Mutating a minibinder against fish transthyretin

The target is transthyretin from a teleost fish.

Target sequence: MHSCSTMARAITFVLFASTLFCCQAAPVDPHGSSDVHCPLNVKILDAMKGAPAGNVALTVFRQGADKTWEKVGSGNTNIAGEVHDLLSEQDFIPGVYRVEFDSKTYWKTEGRTPFHEVAEVVFEAHAEGHRHYTLALLLSPFSYTTTAVVGKGHD

Starting binder: QKEFEENEKFLLRLIEKIKELDPVDFVLAKQYFQHYRLIASDPSYSPSEVREVFEAAERLFKRMLDENQ

Here is the predicted structure of the unmutated complex.
Amino acid sequence: MHSCSTMARAITFVLFASTLFCCQAAPVDPHGSSDVHCPLNVKILDAMKGAPAGNVALTVFRQGADKTWEKVGSGNTNIAGEVHDLLSEQDFIPGVYRVEFDSKTYWKTEGRTPFHEVAEVVFEAHAEGHRHYTLALLLSPFSYTTTAVVGKGHD
Amino acid sequence: QKEFEENEKFLLRLIEKIKELDPVDFVLAKQYFQHYRLIASDPSYSPSEVREVFEAAERLFKRMLDENQ
């Protein structure tokens, strides 16, 4: 019920229920209770098209005490350029995170030659205050721009 | 010159509406607006190329506004 993906895509029932359009009511919450329950989100735009960048693969790592990286989440952006189910609130403990976006594969699939082998954002999630992060990413073949939008988690 | 200023004002008005609806889309719209400005101010781009990126920005921003319906 509190699944982040459920709130982002209206009332979802099962994987195949997404093919039954009559079961896809408008989103239950037009202003995202699901965003409050998903502590780390992304939204990606393709600058060449002026449209969401769908099917961009990404991986989330957390730095351990020994400075090595542990994979703690992964996903692919949907048709809106978003991923909401990367980590639960329980798993998003304070620490240093690295999010890697496979922008190279995205651009090759779009028929373009990219400059970067990967795009990444490294940041620290703190124990108090702003616990809700969205990484906004604008992708071009030879450039990417990122800004974090930080908010409070829901009670 | 005057058309360029009118196009910028038009896009900025859409961005102000987006600001009131979604902070993530507001950030992305601002980033895309800077992308447009870089292209529109660079003489190596043709007028048709500048028009294409303006229209892409307009479509993007209007889509962002419609997502709340």

All structures and binding effects here are computational predictions, with no experimental measurements behind them.

1. Y32F and L60Y change binder Tyr32, in helix 2, which rests on target Ala47 and Gly50 and hydrogen-bonds to the Ala47 backbone, and Leu60, in helix 3, which covers target Leu45 and Gly50. Modeling suggests that the binder loses affinity. Phe32 adds contact with target Leu45 and Leu138, and Tyr60 makes a backbone hydrogen bond to Gly50, but these may not repay the lost hydroxyl bond. The starting design remains the current lead.

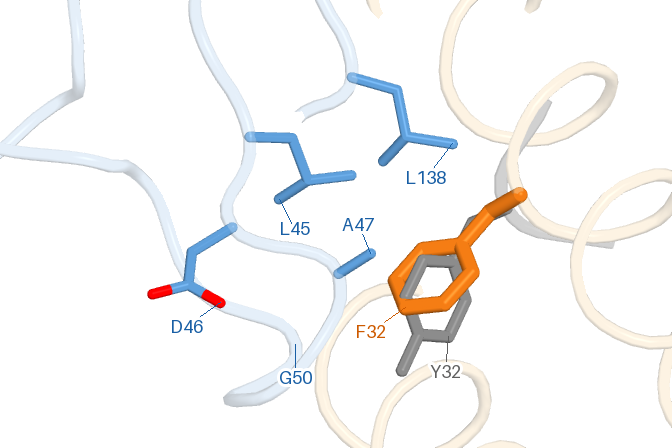
Y32F near target Leu45, Ala47, Gly50 and Leu138, with the old side chain gray, the new one orange and target residues blue. The close-ups each come from a single predicted structure, whose polar contacts are dashed; the description keeps to bonds found in a majority of the models.

2. D25Y replaces the helix 2 aspartate that pairs with target Lys43, and R59E a helix 3 arginine that grazes target Lys49. The predicted hold on the target is much looser. The binder shifts, Tyr25 merely leans on Lys43, and Glu59 finds no lasting partner. Losing the salt bridge is a plausible cause.

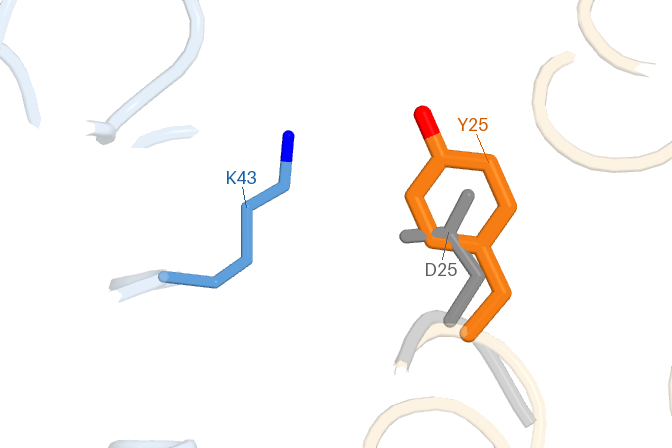
D25Y beside target Lys43.

3. Y32R removes the ring over target Ala47 and Gly50, while R63N shortens a helix 3 residue that brushes target Ala51 and Pro52. The pair likely disfavors complex formation strongly. No reliable binding mode emerges, perhaps because arginine's charge is poorly suited to this largely nonpolar patch.

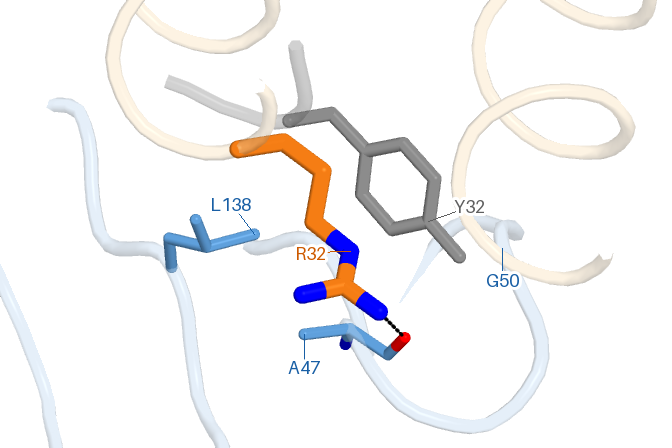
Y32R with target Ala47, Gly50 and Leu138.

4. Consider L28E and Q31Y, both in helix 2. Leu28 sits on target strand residues Lys43, Leu45 and Ala136, while Gln31 touches target Thr145 and hydrogen-bonds to Thr147. Predicted affinity falls far below the current lead's. The binder cannot be placed with confidence; burying a carboxylate against Leu45 and Ala136 would be costly, though Tyr31 may contribute.

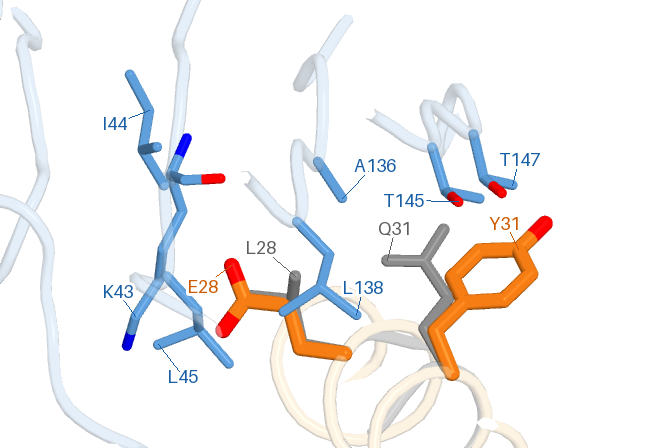
L28E and Q31Y laid onto the earlier pose, near target Lys43, Leu45, Ala136, Thr145 and Thr147.

5. H35N alters the helix 2 histidine lying against target Ala47, and R63E reverses a charge near target Pro52. The computed outcome is a large loss of binding. Asn35 only skims target Ala47 and Leu138, Glu63 makes no persistent contact, and binder Gln31 slips off Thr145. Asparagine may be too small and polar here.

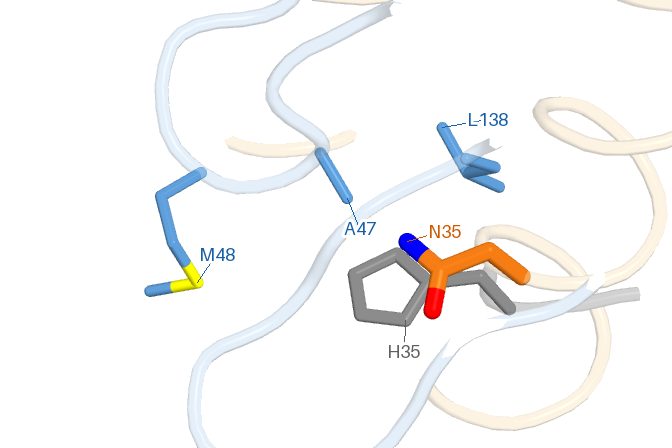
H35N near target Ala47, Met48 and Leu138.

6. Q31M and H35F replace the glutamine at target Thr145 and Thr147 and the histidine at Ala47. In the model, the binder gains affinity, and this variant becomes the current lead. Met31 gives up the hydrogen bond but spreads across target Ala136, Leu138, Thr145 and Thr146, while Phe35 covers Ala47, Met48 and Ser140. Binder Tyr32 adds a bond to the target's Gly50 backbone. Broader hydrophobic burial probably explains the gain, which belongs to the pair.

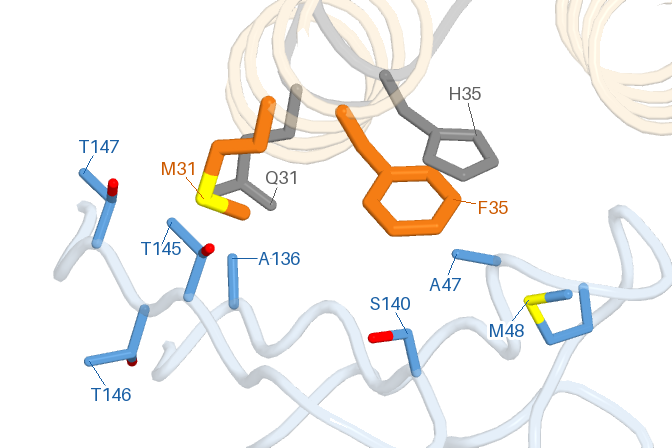
Q31M and H35F with target Ala47, Met48, Ala136, Ser140 and Thr145 to Thr147.

7. V24A trims the helix 2 valine touching target Lys43, Thr134 and Val149, and L60V trims the leucine over Leu45 and Gly50. The modeled grip is neither tighter nor looser, so the current lead stays. Ala24 scarcely reaches its neighbors, while Val60 keeps both partners. New contacts from binder Phe35 and Ile39 to target Phe142 may offset the loss.

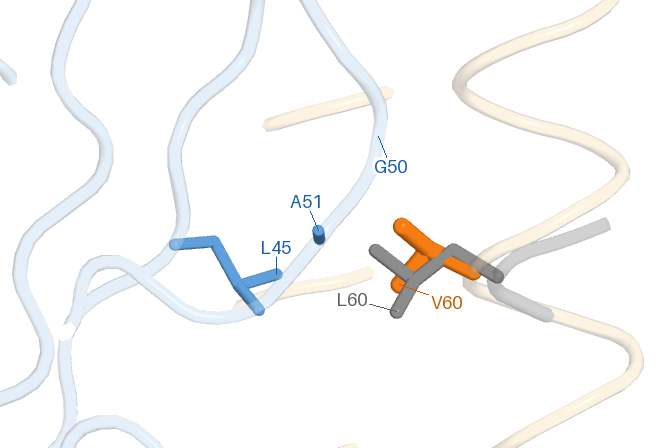
L60V with target Leu45, Gly50 and Ala51.

8. D22Q changes a binder loop residue with no regular target contact, and L28W enlarges the leucine on target Lys43, Leu45 and Ala136. Complex formation is predicted to suffer badly. Trp28 touches more of the target, adding Ile44, Leu137 and Leu138, but the binder moves, Val24 leaves Lys43 and Thr134, and the Asp25 salt bridge breaks. The indole seems too large for the site.

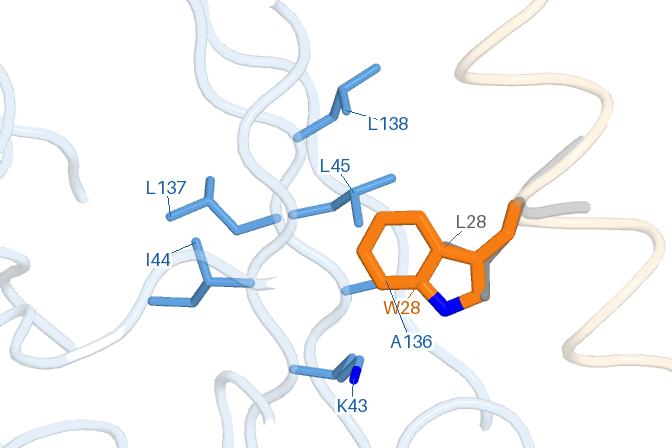
L28W among target Lys43 to Leu45 and Ala136 to Leu138, with the old binder laid onto the new pose.

9. Take V24L, at target Lys43, Thr134 and Val149, with L28G, which deletes the side chain over Leu45 and Ala136. Computed affinity is sharply lowered. Leu24 keeps the valine's partners, but Gly28 hardly meets Leu45, and binder Asp25 loses its salt bridge. Glycine probably leaves a cavity and loosens the helix.

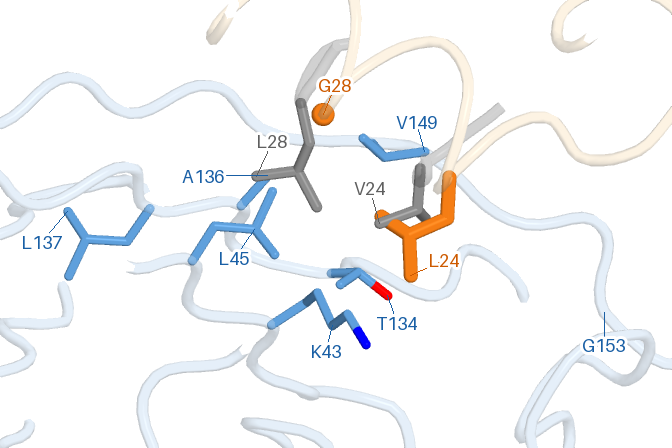
V24L and L28G with target Lys43, Leu45, Thr134, Ala136 and Val149.

10. F35H restores histidine where phenylalanine covers target Ala47, Met48 and Ser140, and M64P replaces a helix 3 methionine just within reach of target Leu45. The predicted result is a large drop in binding. His35 retains only Ala47, Pro64 is clear of the target, and binder Tyr32 loses its Gly50 bond. Reduced packing and a proline-distorted helix could both contribute.

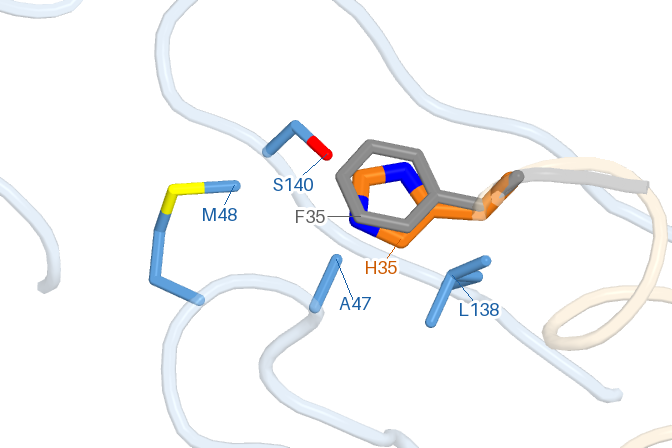
F35H near target Ala47, Met48, Leu138 and Ser140, with the old binder laid onto the new pose.

11. F35R replaces the same ring over target Ala47, Met48 and Ser140, again with M64P near Leu45. Modeling suggests that much affinity is lost. Arg35 touches Ala47 and hydrogen-bonds to Ser140 but misses Met48. With proline in both variants, the cost at position 35 cannot be separated out.

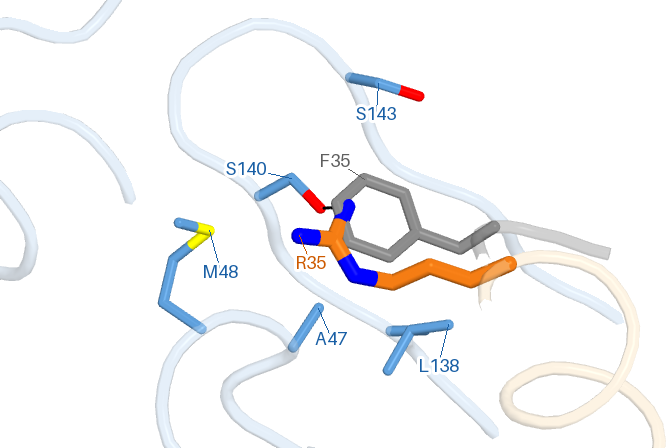
F35R with target Ala47, Met48, Leu138, Ser140 and Ser143.

12. D22H changes the loop aspartate that stands off the target, and M31V shortens the methionine spanning target Ala136, Leu138, Thr145 and Thr146. The predicted hold is far weaker. His22 also makes no stable contact, Val31 reaches only Leu138 and Thr145, and the salt bridge to target Lys43 disappears. Valine probably lacks the reach, although both Asp22 mutants lose that bridge, so the loop may matter too.

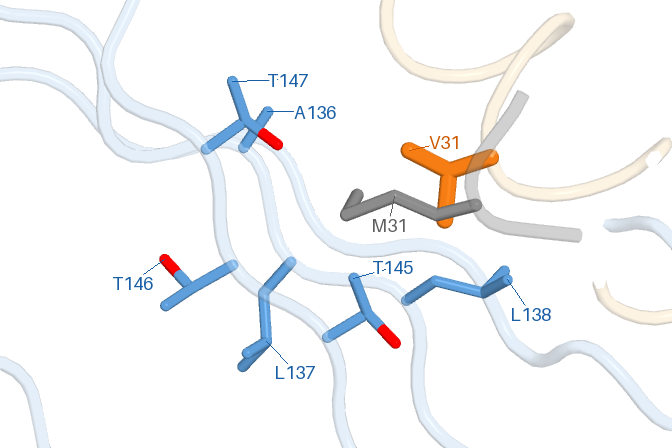
M31V against target Ala136 to Leu138 and Thr145 to Thr147.

13. M31Q and F35N put amides in place of the methionine on target Ala136 and Leu138 and the phenylalanine on Ala47 and Met48. They likely work strongly against complex formation. Gln31 hydrogen-bonds to target Thr145 and Thr147, while Asn35 just grazes Ala47. Those bonds apparently cannot replace the buried nonpolar surface.

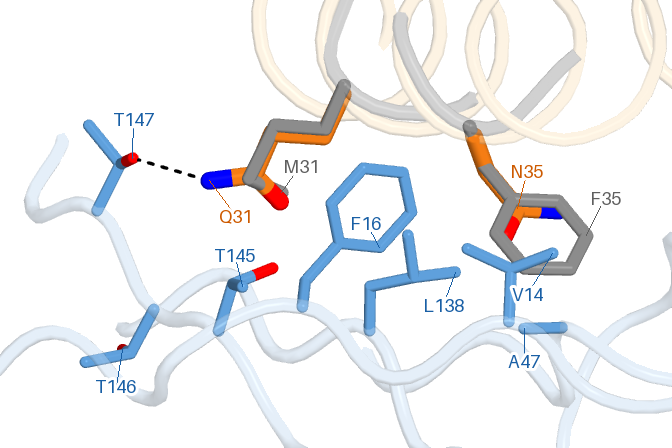
M31Q and F35N near target Ala47, Leu138 and Thr145 to Thr147, with the old binder laid onto the new pose.

14. Consider D25A, which removes the partner of target Lys43, with M31I, at target Ala136, Leu138, Thr145 and Thr146. Modeled affinity is greatly reduced. Ala25 loses touch with the target, and Ile31, like valine, keeps only Leu138 and Thr145. Both the missing charge and the shorter, branched side chain may be responsible.

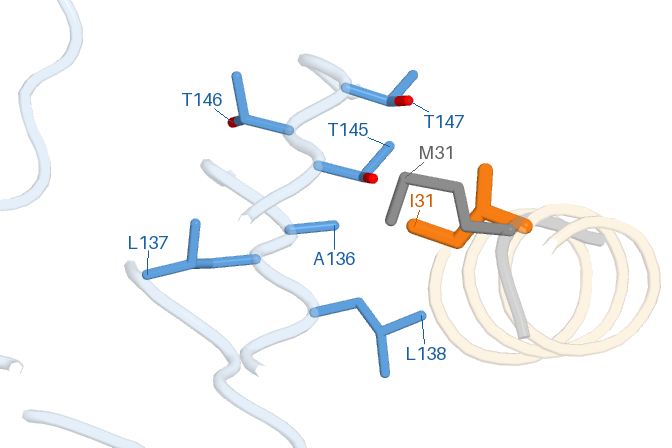
M31I against target Ala136 to Leu138 and Thr145 to Thr147.

15. L28Y changes the leucine on target Lys43, Leu45 and Ala136, and V53I a helix 3 valine barely meeting target Ala47. The computed outcome is a steep loss of binding. Tyr28 keeps the leucine's partners and hydrogen-bonds to the target backbone at Lys43, Ile44 and Leu137, while Ile53 reaches Met48. Yet binder Val24 leaves Lys43 and Thr134, as with tryptophan, suggesting that a large ring pries up this end of the helix.

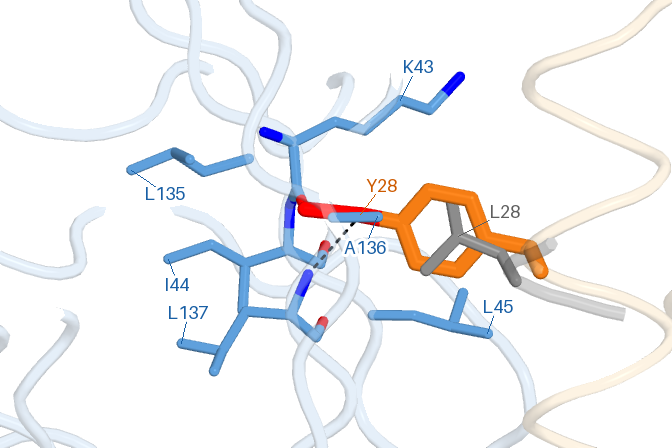
L28Y among target Lys43 to Leu45 and Leu135 to Leu137.

16. Y32R removes the tyrosine now bonded to the target backbone at Ala47 and Gly50, and L60V shortens the leucine over Leu45. The binder is predicted to lose much affinity. No dependable pose is found. Since Val60 was tolerated in variant 7, and variant 3 also lacked a reliable pose, Arg32 is the likelier cause.

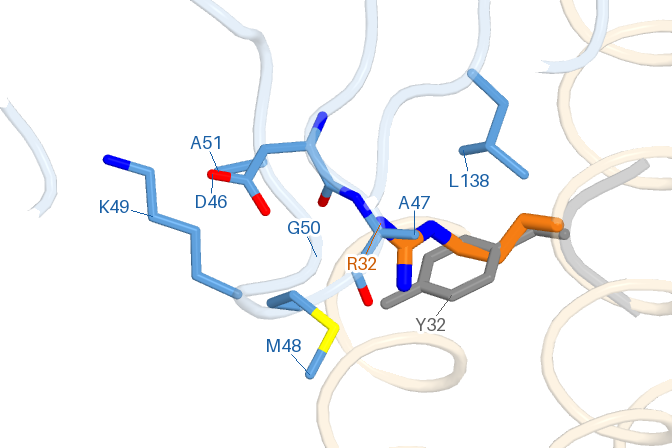
Y32R laid onto the earlier pose, beside target Asp46 to Ala51 and Leu138.

17. E8V changes a helix 1 glutamate with no sustained target contact, and L60M the leucine on target Leu45 and Gly50. The modeled hold is tighter, making this the current lead. Val8 stays off the interface, while Met60 extends to target Ala51 and Pro52. Binder Phe35 and Ile39 also meet target Phe142, and Arg59 bonds to the Lys49 backbone, though both happened in variant 7 without a gain. Methionine's reach is therefore an attractive explanation, but Val8 may contribute indirectly.

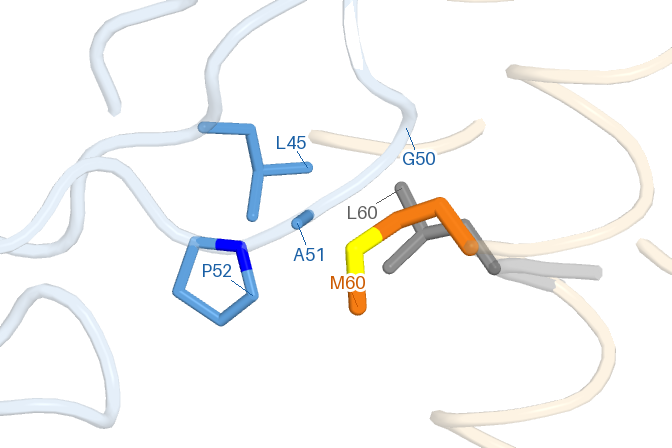
L60M with target Leu45, Gly50, Ala51 and Pro52.

18. M31Q and Y32I replace the methionine across target Ala136, Leu138, Thr145 and Thr146 and the tyrosine bonded to Ala47 and Gly50. Together they likely disfavor complex formation. Gln31 touches Leu138 and Thr145 and bonds to Thr147, Ile32 keeps only Leu138, and binder Met60 leaves Ala51 and Pro52. A new salt bridge from binder Glu52 to target Arg112 apparently does not compensate.

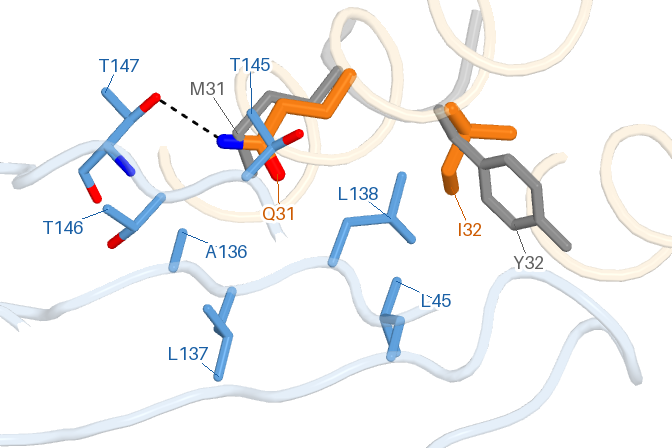
M31Q and Y32I near target Leu45, Ala136 to Leu138 and Thr145 to Thr147.

19. Consider Y45F, at a binder loop tyrosine brushing target Phe142, with Q69L, at the C-terminus and off the interface. Predicted affinity is neither raised nor lowered, and the current lead stands. Phe45 settles against Phe142, while Leu69 remains unengaged. This contact seems too peripheral to matter much.

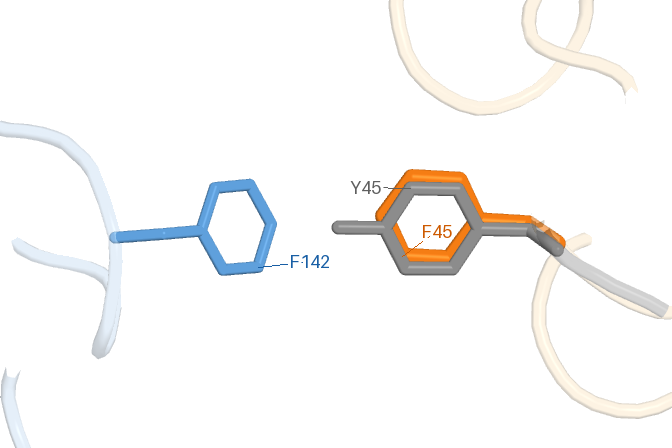
Y45F beside target Phe142.

The best design is variant 17, which carries E8V, Q31M, H35F and L60M. It is predicted to bind better than the starting design, with a confidently modeled interface.

Final binder: QKEFEENVKFLLRLIEKIKELDPVDFVLAKMYFQFYRLIASDPSYSPSEVREVFEAAERMFKRMLDENQ

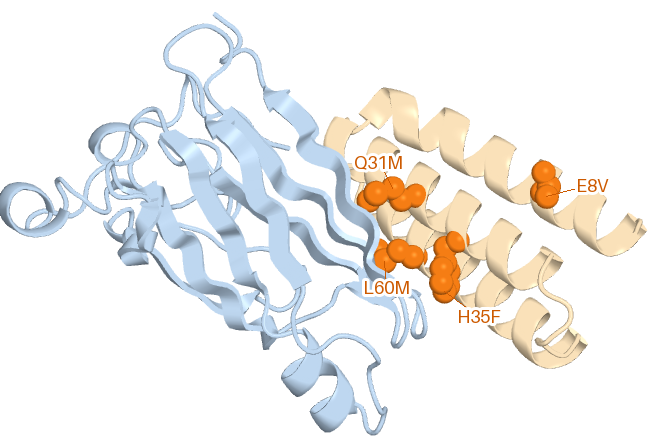
The final complex, with the target pale blue, the binder pale orange and side chains that differ from the start as orange spheres.

The predictions favor a binder that lays a mostly hydrophobic helix 2 across the target's strands, although every mutation was tested in a pair, so individual preferences are inferred. Binder position 28 suits leucine, against target Leu45 and Ala136. Position 31 favors a long, unbranched methionine reaching from Ala136 to Thr146, and position 35 a phenylalanine between Met48 and Phe142. Two polar features appear worth keeping: binder Asp25 paired with target Lys43, and the Tyr32 hydroxyl at the backbone of Ala47 and Gly50. From helix 3, methionine at 60 gives the broadest coverage, from target Leu45 to Pro52. Binder Val24 and Val27 pack around target Val149, with some apparent latitude at 24.

The models argue against large rings, glycine or charge at 28, branched or polar residues at 31, arginine at 32, polar residues at 35, and proline in helix 3. Extra contacts are not favored when they come at the cost of the existing fit.